Engineer: The target is an ACT domain-containing protein from Burkholderiaceae.

Target sequence: MNSLTVITTDRTGLIAELSGLLATNGVNVAAMDGRAVGTNAILHIDVDNLSAAMAVLTRAGCQVMSDEVLTLQVENVPGALARVASELAEANLDIRMMRTVSRQPDSCIVTIATSDNAQAKRLLADRLV

Starting minibinder sequence: SLRKAVLRIIVTRIIDGEIKTFEFEIRRRSDKDPAIVLMELLEEVKERVGGEVRVRSFSIEWVPD

This is the structural model for those sequences.
């Protein structure tokens, strides 16, 4: 089973909309979870057909990534990302990818891929979304 | 085939000007499409709360029965 991360603007009926799109396009969902973070919804979805799911949800206007990333909420201030990078470096973790996927006045949502995501999740647990 | 859905969900609703938080765990056995089951469970949450809700967080898993 393949996992993906979905980031989109939170709105009434969002869950029904995305679930319906996946079903209409023949994508089977084994598990789904989500939460509201600021004005965004962050969802994690386990599907049987990753490429079909990514295509459907991308066309619907969502940012979609494979589940090899961590999703963090950090302060929208100078140095916030550098501090995360320093914490990971101090734990001897390489950063494979880091990008901001949503920027709000008070906070950012950032996706990160590391050399050991299980350890990174434990290290950054208080900021995971 | 028949599957068991387990929904865990936290919702909020404004009642008399105050934000009220509700948490549910709902189990459902069904052979319907997963998306249909999820939509039915979300409607059940609205019924239990008595109105429209804002979803704060949720998780749902379908396991073979």

Analyst: All structures and binding effects discussed here are computed predictions, with no experimental test behind them.

Engineer: What does the binder swap Arg54Asn do?

Analyst: Predicted binding is weaker, so the starting design remains the incumbent. Arg54, on the binder's third strand, forms a salt bridge with target Asp10. The shorter, neutral asparagine only grazes target Thr12, and the lost charge pair may be the cost in this design.

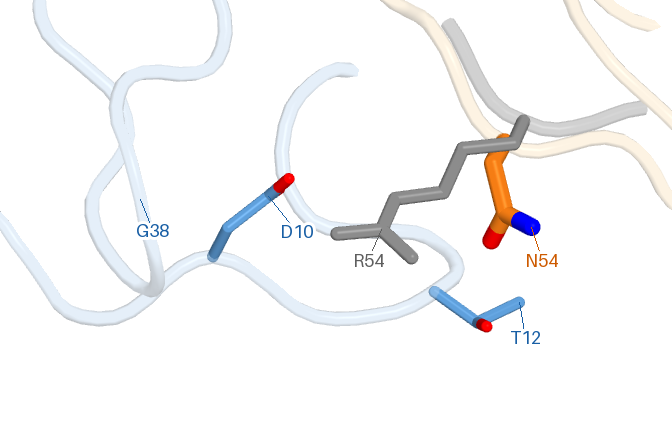
Arg54Asn near target Asp10 and Thr12, with the old side chain gray, the new one orange and target residues blue. Dashes in these pictures mark polar contacts in a single prediction; the text goes by what most predictions agree on, which may be fewer bonds.

Engineer: How about Arg3Phe with Phe58Leu?

Analyst: The pair ranks far lower. In the incumbent, Arg3 on the first strand hydrogen-bonds to target Asn28, while Phe58 on the third nestles against target Ile15, Met32, Asp33, Gly34 and Leu43. The variant cannot be placed reliably on the target, and neither swap can be blamed alone.

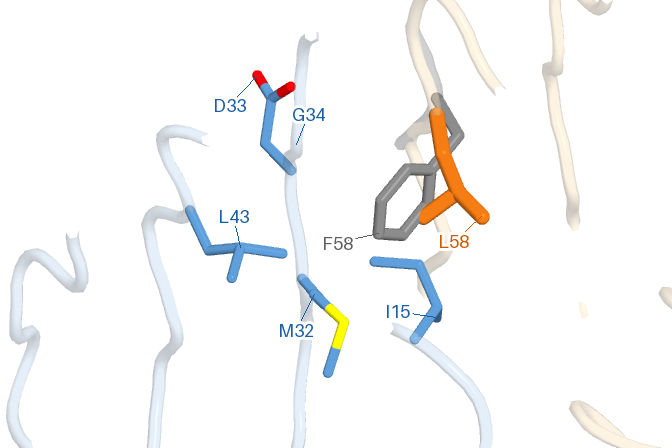
Phe58Leu among target Ile15, Met32 and Leu43.

Engineer: And Leu38Ile, in the binder's helix?

Analyst: The calculation favors it, making this the incumbent. Leucine rests against target Ile15, whereas isoleucine only brushes Ile15 and Ser19, and some packing elsewhere disappears. The contacts do not explain the gain.

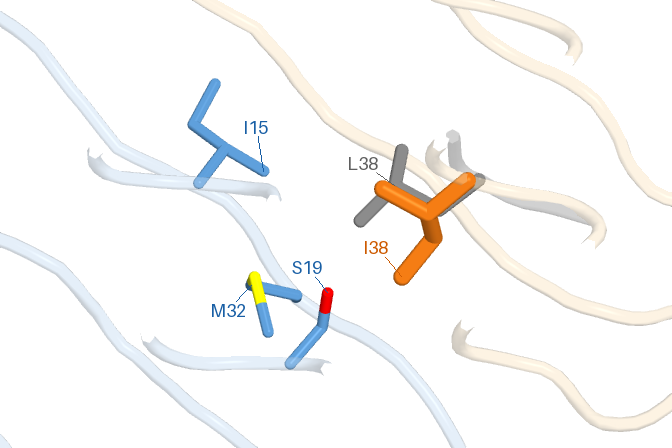
Leu38Ile beside target Ile15, Ser19 and Met32.

Engineer: What happens with Arg54Glu?

Analyst: Predicted binding is much weaker. The arginine that pairs with target Asp10 is gone, and no dependable bound arrangement emerges. Repulsion between glutamate and that aspartate is a plausible cause.

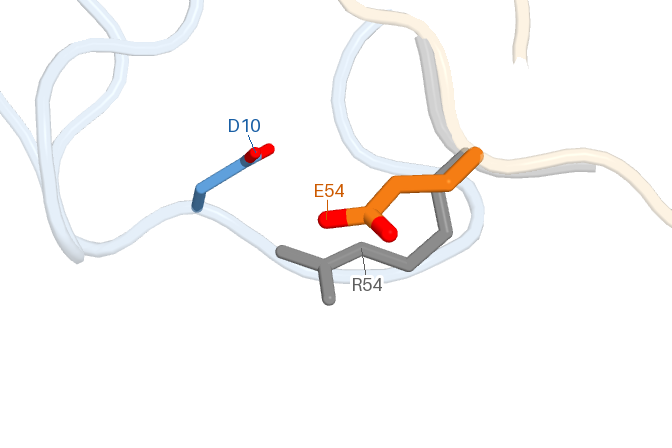
Arg54Glu beside target Asp10.

Engineer: What of Glu61Trp and Trp62Met, toward the end of the third strand?

Analyst: Together they rank lower. Glu61 skims target Ala30 and Ala31, and its replacement settles on Ala31. Trp62 lies against target Ala30, while methionine makes a backbone hydrogen bond there instead. Losing the ring at 62 might matter, but this trial cannot separate the swaps.

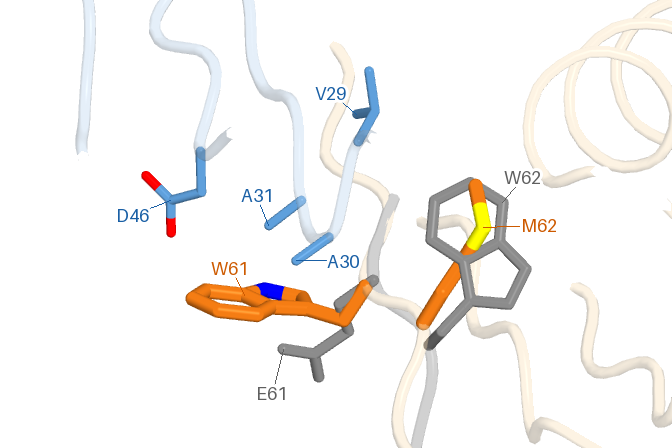
Glu61Trp and Trp62Met near target Val29, Ala30 and Ala31.

Engineer: How does Glu52Tyr with Arg56Ala fare?

Analyst: It is disfavored by the calculation. The binder's loop residue Glu52 lightly touches target Thr12, and tyrosine finds no lasting contact. Position 56 keeps its backbone hydrogen bond to target Ala36, which needs no side-chain atoms. These small changes leave the decline unexplained.

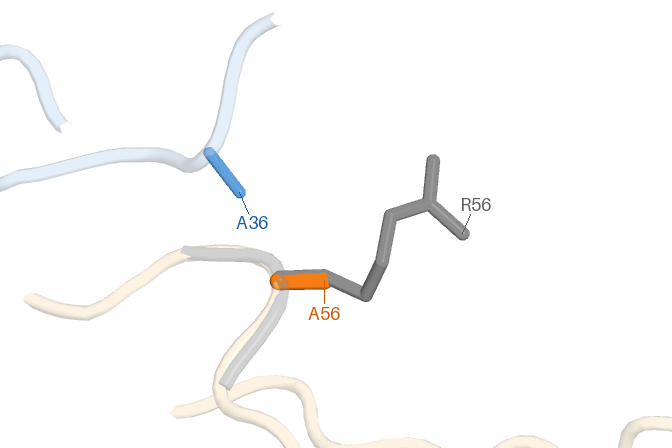
Arg56Ala opposite target Ala36.

Engineer: And Leu42Glu with Ser57Ala?

Analyst: That variant ranks lower. Leu42, in the binder's helix, makes hydrophobic contact with target Ile15, while glutamate only grazes target Gly13, Ile15 and Ala16. Position 57 stays against target Arg35. Looser packing at 42 may contribute, though either swap could be responsible.

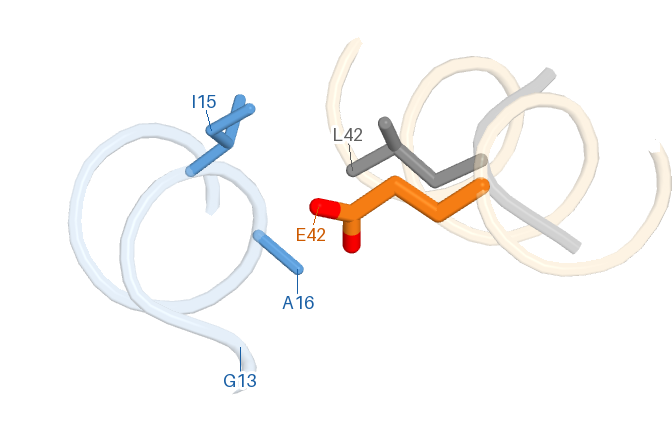
Leu42Glu near target Gly13, Ile15 and Ala16.

Engineer: What about Ser57Leu with Glu61Gly?

Analyst: Predicted binding is stronger, and both swaps enter the incumbent. Leucine leans on target Arg35 just as serine does, and glycine, like glutamate, has only glancing contact with target Ala30 and Ala31. The contacts reveal neither the reason nor which swap helps.

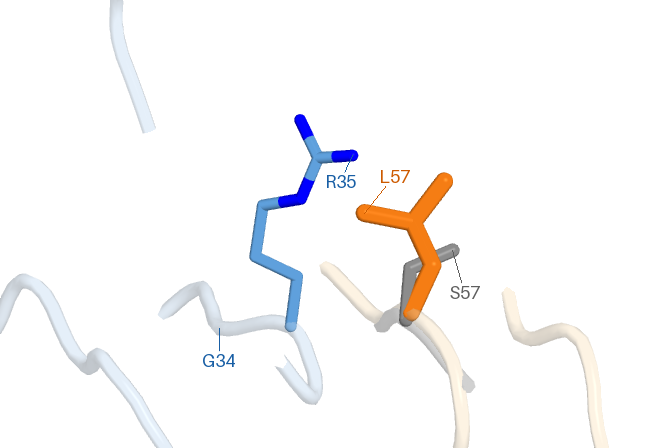
Ser57Leu beside target Gly34 and Arg35.

Engineer: How do Arg56Gln and Ser59Tyr do together?

Analyst: The calculation strongly disfavors them. In the incumbent, Arg56 pairs its backbone with target Ala36, and Ser59 sits against target Asp33. The variant has no trustworthy placement. The pairing of binder and target strands may be disturbed, but by which swap is unclear.

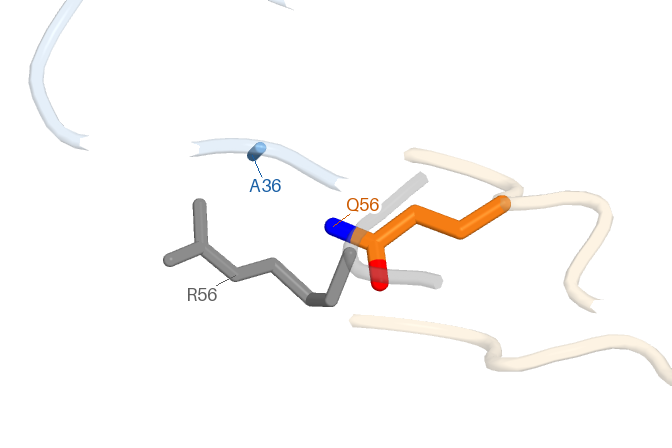
Arg56Gln near target Ala36, with the variant overlaid on the earlier design's pose.

Engineer: What does Ile38Met give?

Analyst: It ranks lower, so Ile38 stays. Methionine presses against target Ile15, where isoleucine only brushes Ile15 and Ser19. Both leucine and methionine thus make fuller contact with Ile15 yet trail isoleucine. Perhaps branching close to the backbone suits this spot.

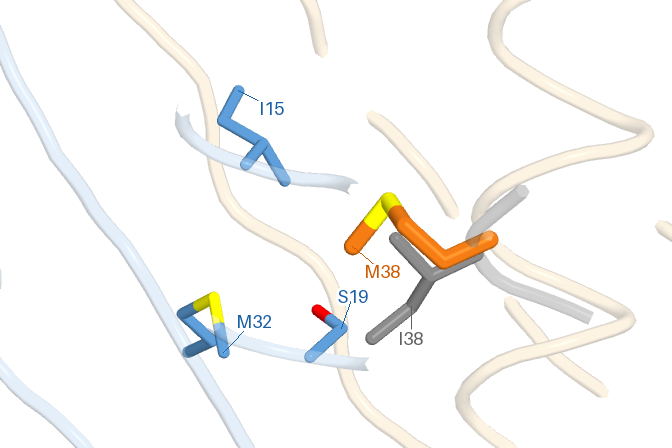
Ile38Met beside target Ile15, Ser19 and Met32.

Engineer: And Pro34Leu with Leu57Ser?

Analyst: This pair ranks higher and is carried forward, restoring the original Ser57. Pro34, early in the binder's helix, hardly reaches target Asn28 and Val29, but leucine lies across target Val29, Ala30 and Ala31. Position 57 still meets target Arg35.

The helix gains other contacts too: binder Ala35 with target Ala23, binder Ile38 with target Met32, and binder Met39 with target Ser19. Meanwhile, the binder's Val55, Ser59 and Trp62 lose packing. Leucine plausibly seats the helix more snugly by covering a nonpolar patch, although its effect is not isolated.

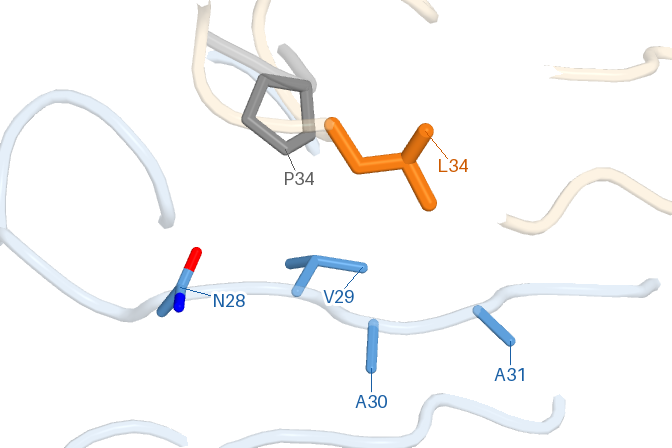
Pro34Leu near target Asn28, Val29, Ala30 and Ala31.

Engineer: What comes of Glu52Asp with Arg54Trp?

Analyst: Predicted binding is about the same, and the incumbent stays. Either acid at 52 rests on target Thr12. Arg54 now lies along target Arg11 and Thr12 besides bridging to Asp10, and tryptophan contacts all three without the charge pair. Its broad ring may make up for the lost salt bridge.

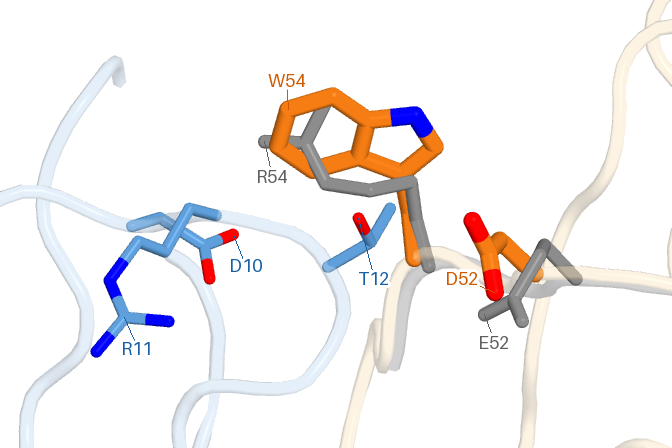
Glu52Asp and Arg54Trp beside target Asp10, Arg11 and Thr12.

Engineer: How about Leu42Asp?

Analyst: It ranks about level and is not kept. Aspartate retains leucine's contacts with target Ile15 and Ala16. A charge beside nonpolar residues is usually costly, so this position may be partly exposed to water. That also cautions against blaming charge alone for the Leu42Glu trial.

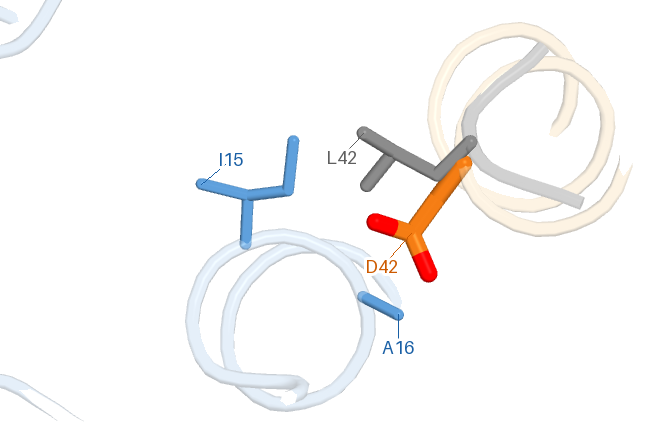
Leu42Asp beside target Ile15 and Ala16.

Engineer: And Asp33Val with Phe58Leu?

Analyst: The calculation shows no real preference, so the incumbent holds. In the binder's loop, valine loses aspartate's faint touch on target Asn28. Leu58 reaches fewer residues than phenylalanine, but keeps target Ile15 and Met32 and the backbone hydrogen bond to target Gly34. A smaller hydrophobic residue seems adequate here, suggesting that the earlier drop with Phe58Leu involves Arg3Phe or the different surrounding sequence.

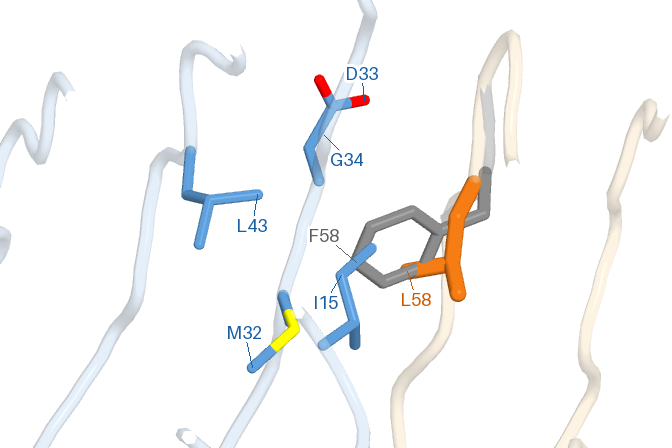
Phe58Leu with target Ile15, Met32, Asp33, Gly34 and Leu43.

Engineer: What do Asp33Leu and Ser59Gln do?

Analyst: They leave predicted binding essentially unchanged, and neither is adopted. Light touches become fuller contacts, binder Leu33 with target Asn28 and binder Gln59 with target Asp33, while binder Leu34 loses target Ala31. Extra contact with these polar residues apparently brings little net benefit.

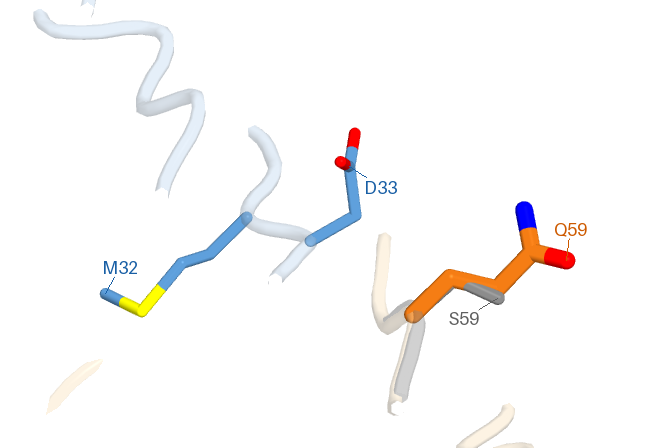
Ser59Gln near target Met32 and Asp33.

Engineer: What about Phe58Glu?

Analyst: It ranks far lower. Phenylalanine covers the hydrophobic patch of target Ile15, Met32 and Leu43, whereas the glutamate variant finds no convincing way to sit on the target. Burying a charge there would probably strip away its water without supplying a partner.

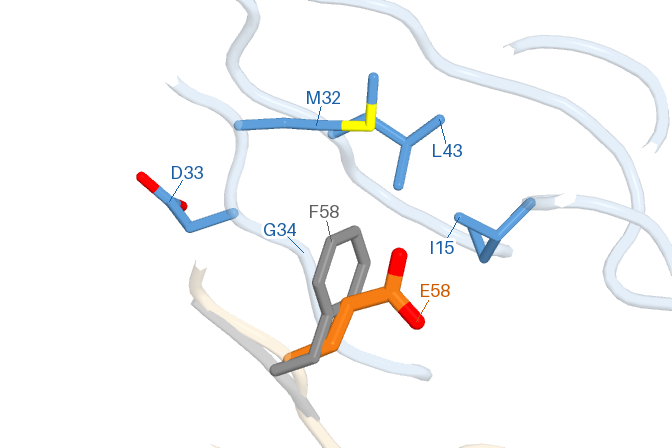
Phe58Glu overlaid on the earlier design's pose, among target Ile15, Met32 and Leu43.

Engineer: And Val53Ile with Arg54Asn?

Analyst: The ranking hardly moves, leaving the incumbent in place. Either residue at binder loop position 53 just grazes target Thr12. Asn54 does likewise, giving up arginine's salt bridge to target Asp10 and its packing along Arg11 and Thr12. Since Arg54Asn is disfavored in the starting design, the added helix contacts may make the bridge less important, or Ile53 may compensate.

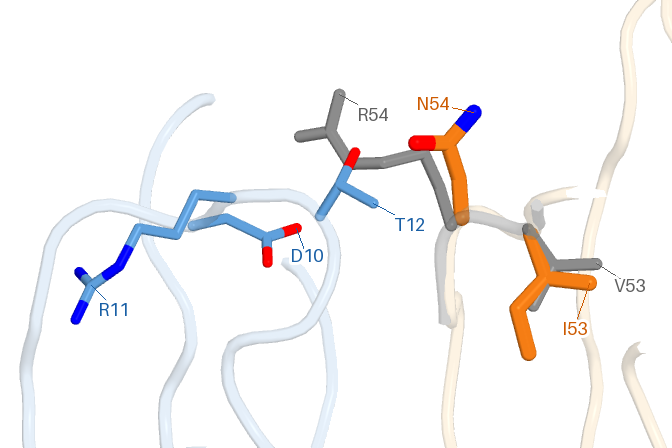
Val53Ile and Arg54Asn near target Asp10, Arg11 and Thr12.

Engineer: Which design ranks highest overall?

Analyst: The one carrying Pro34Leu, Leu38Ile and Glu61Gly. Its predicted binding is far stronger than the starting design's, and its interface is modeled with confidence.

Final sequence: SLRKAVLRIIVTRIIDGEIKTFEFEIRRRSDKDLAIVIMELLEEVKERVGGEVRVRSFSIGWVPD

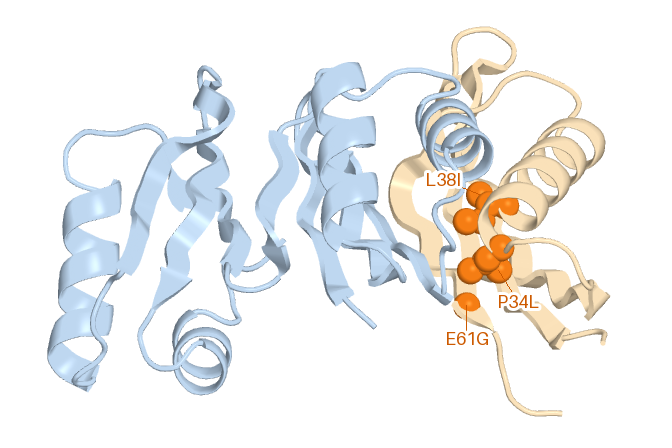
The final complex, with the target pale blue, the binder pale orange and side chains that differ from the start as orange spheres.

Engineer: What does this target want from a binder?

Analyst: The predictions favor a paired strand with a helix packed alongside. Binder positions 56, 58 and 60 make backbone hydrogen bonds to target Ala36, Gly34 and Met32. Position 58 calls for a hydrophobic side chain over target Ile15 and Met32: phenylalanine, or leucine in at least one setting.

On the helix, the calculation prefers isoleucine at 38 to leucine or methionine. Leucine at 34, against target Val29 through Ala31, and glycine at 61 each belong to a favored pair of swaps. Binder Ala35 and Met39 meet the target's helix, as does position 42, which accepts leucine or aspartate. Arginine at 54 complements target Asp10, though neutral replacements are tolerated in the later paired swaps.

The clearest things to avoid are glutamate at 54, facing the target's acid, and glutamate at 58, facing its hydrophobic patch. Arg3Phe with Phe58Leu and Arg56Gln with Ser59Tyr are also strongly disfavored by the calculation.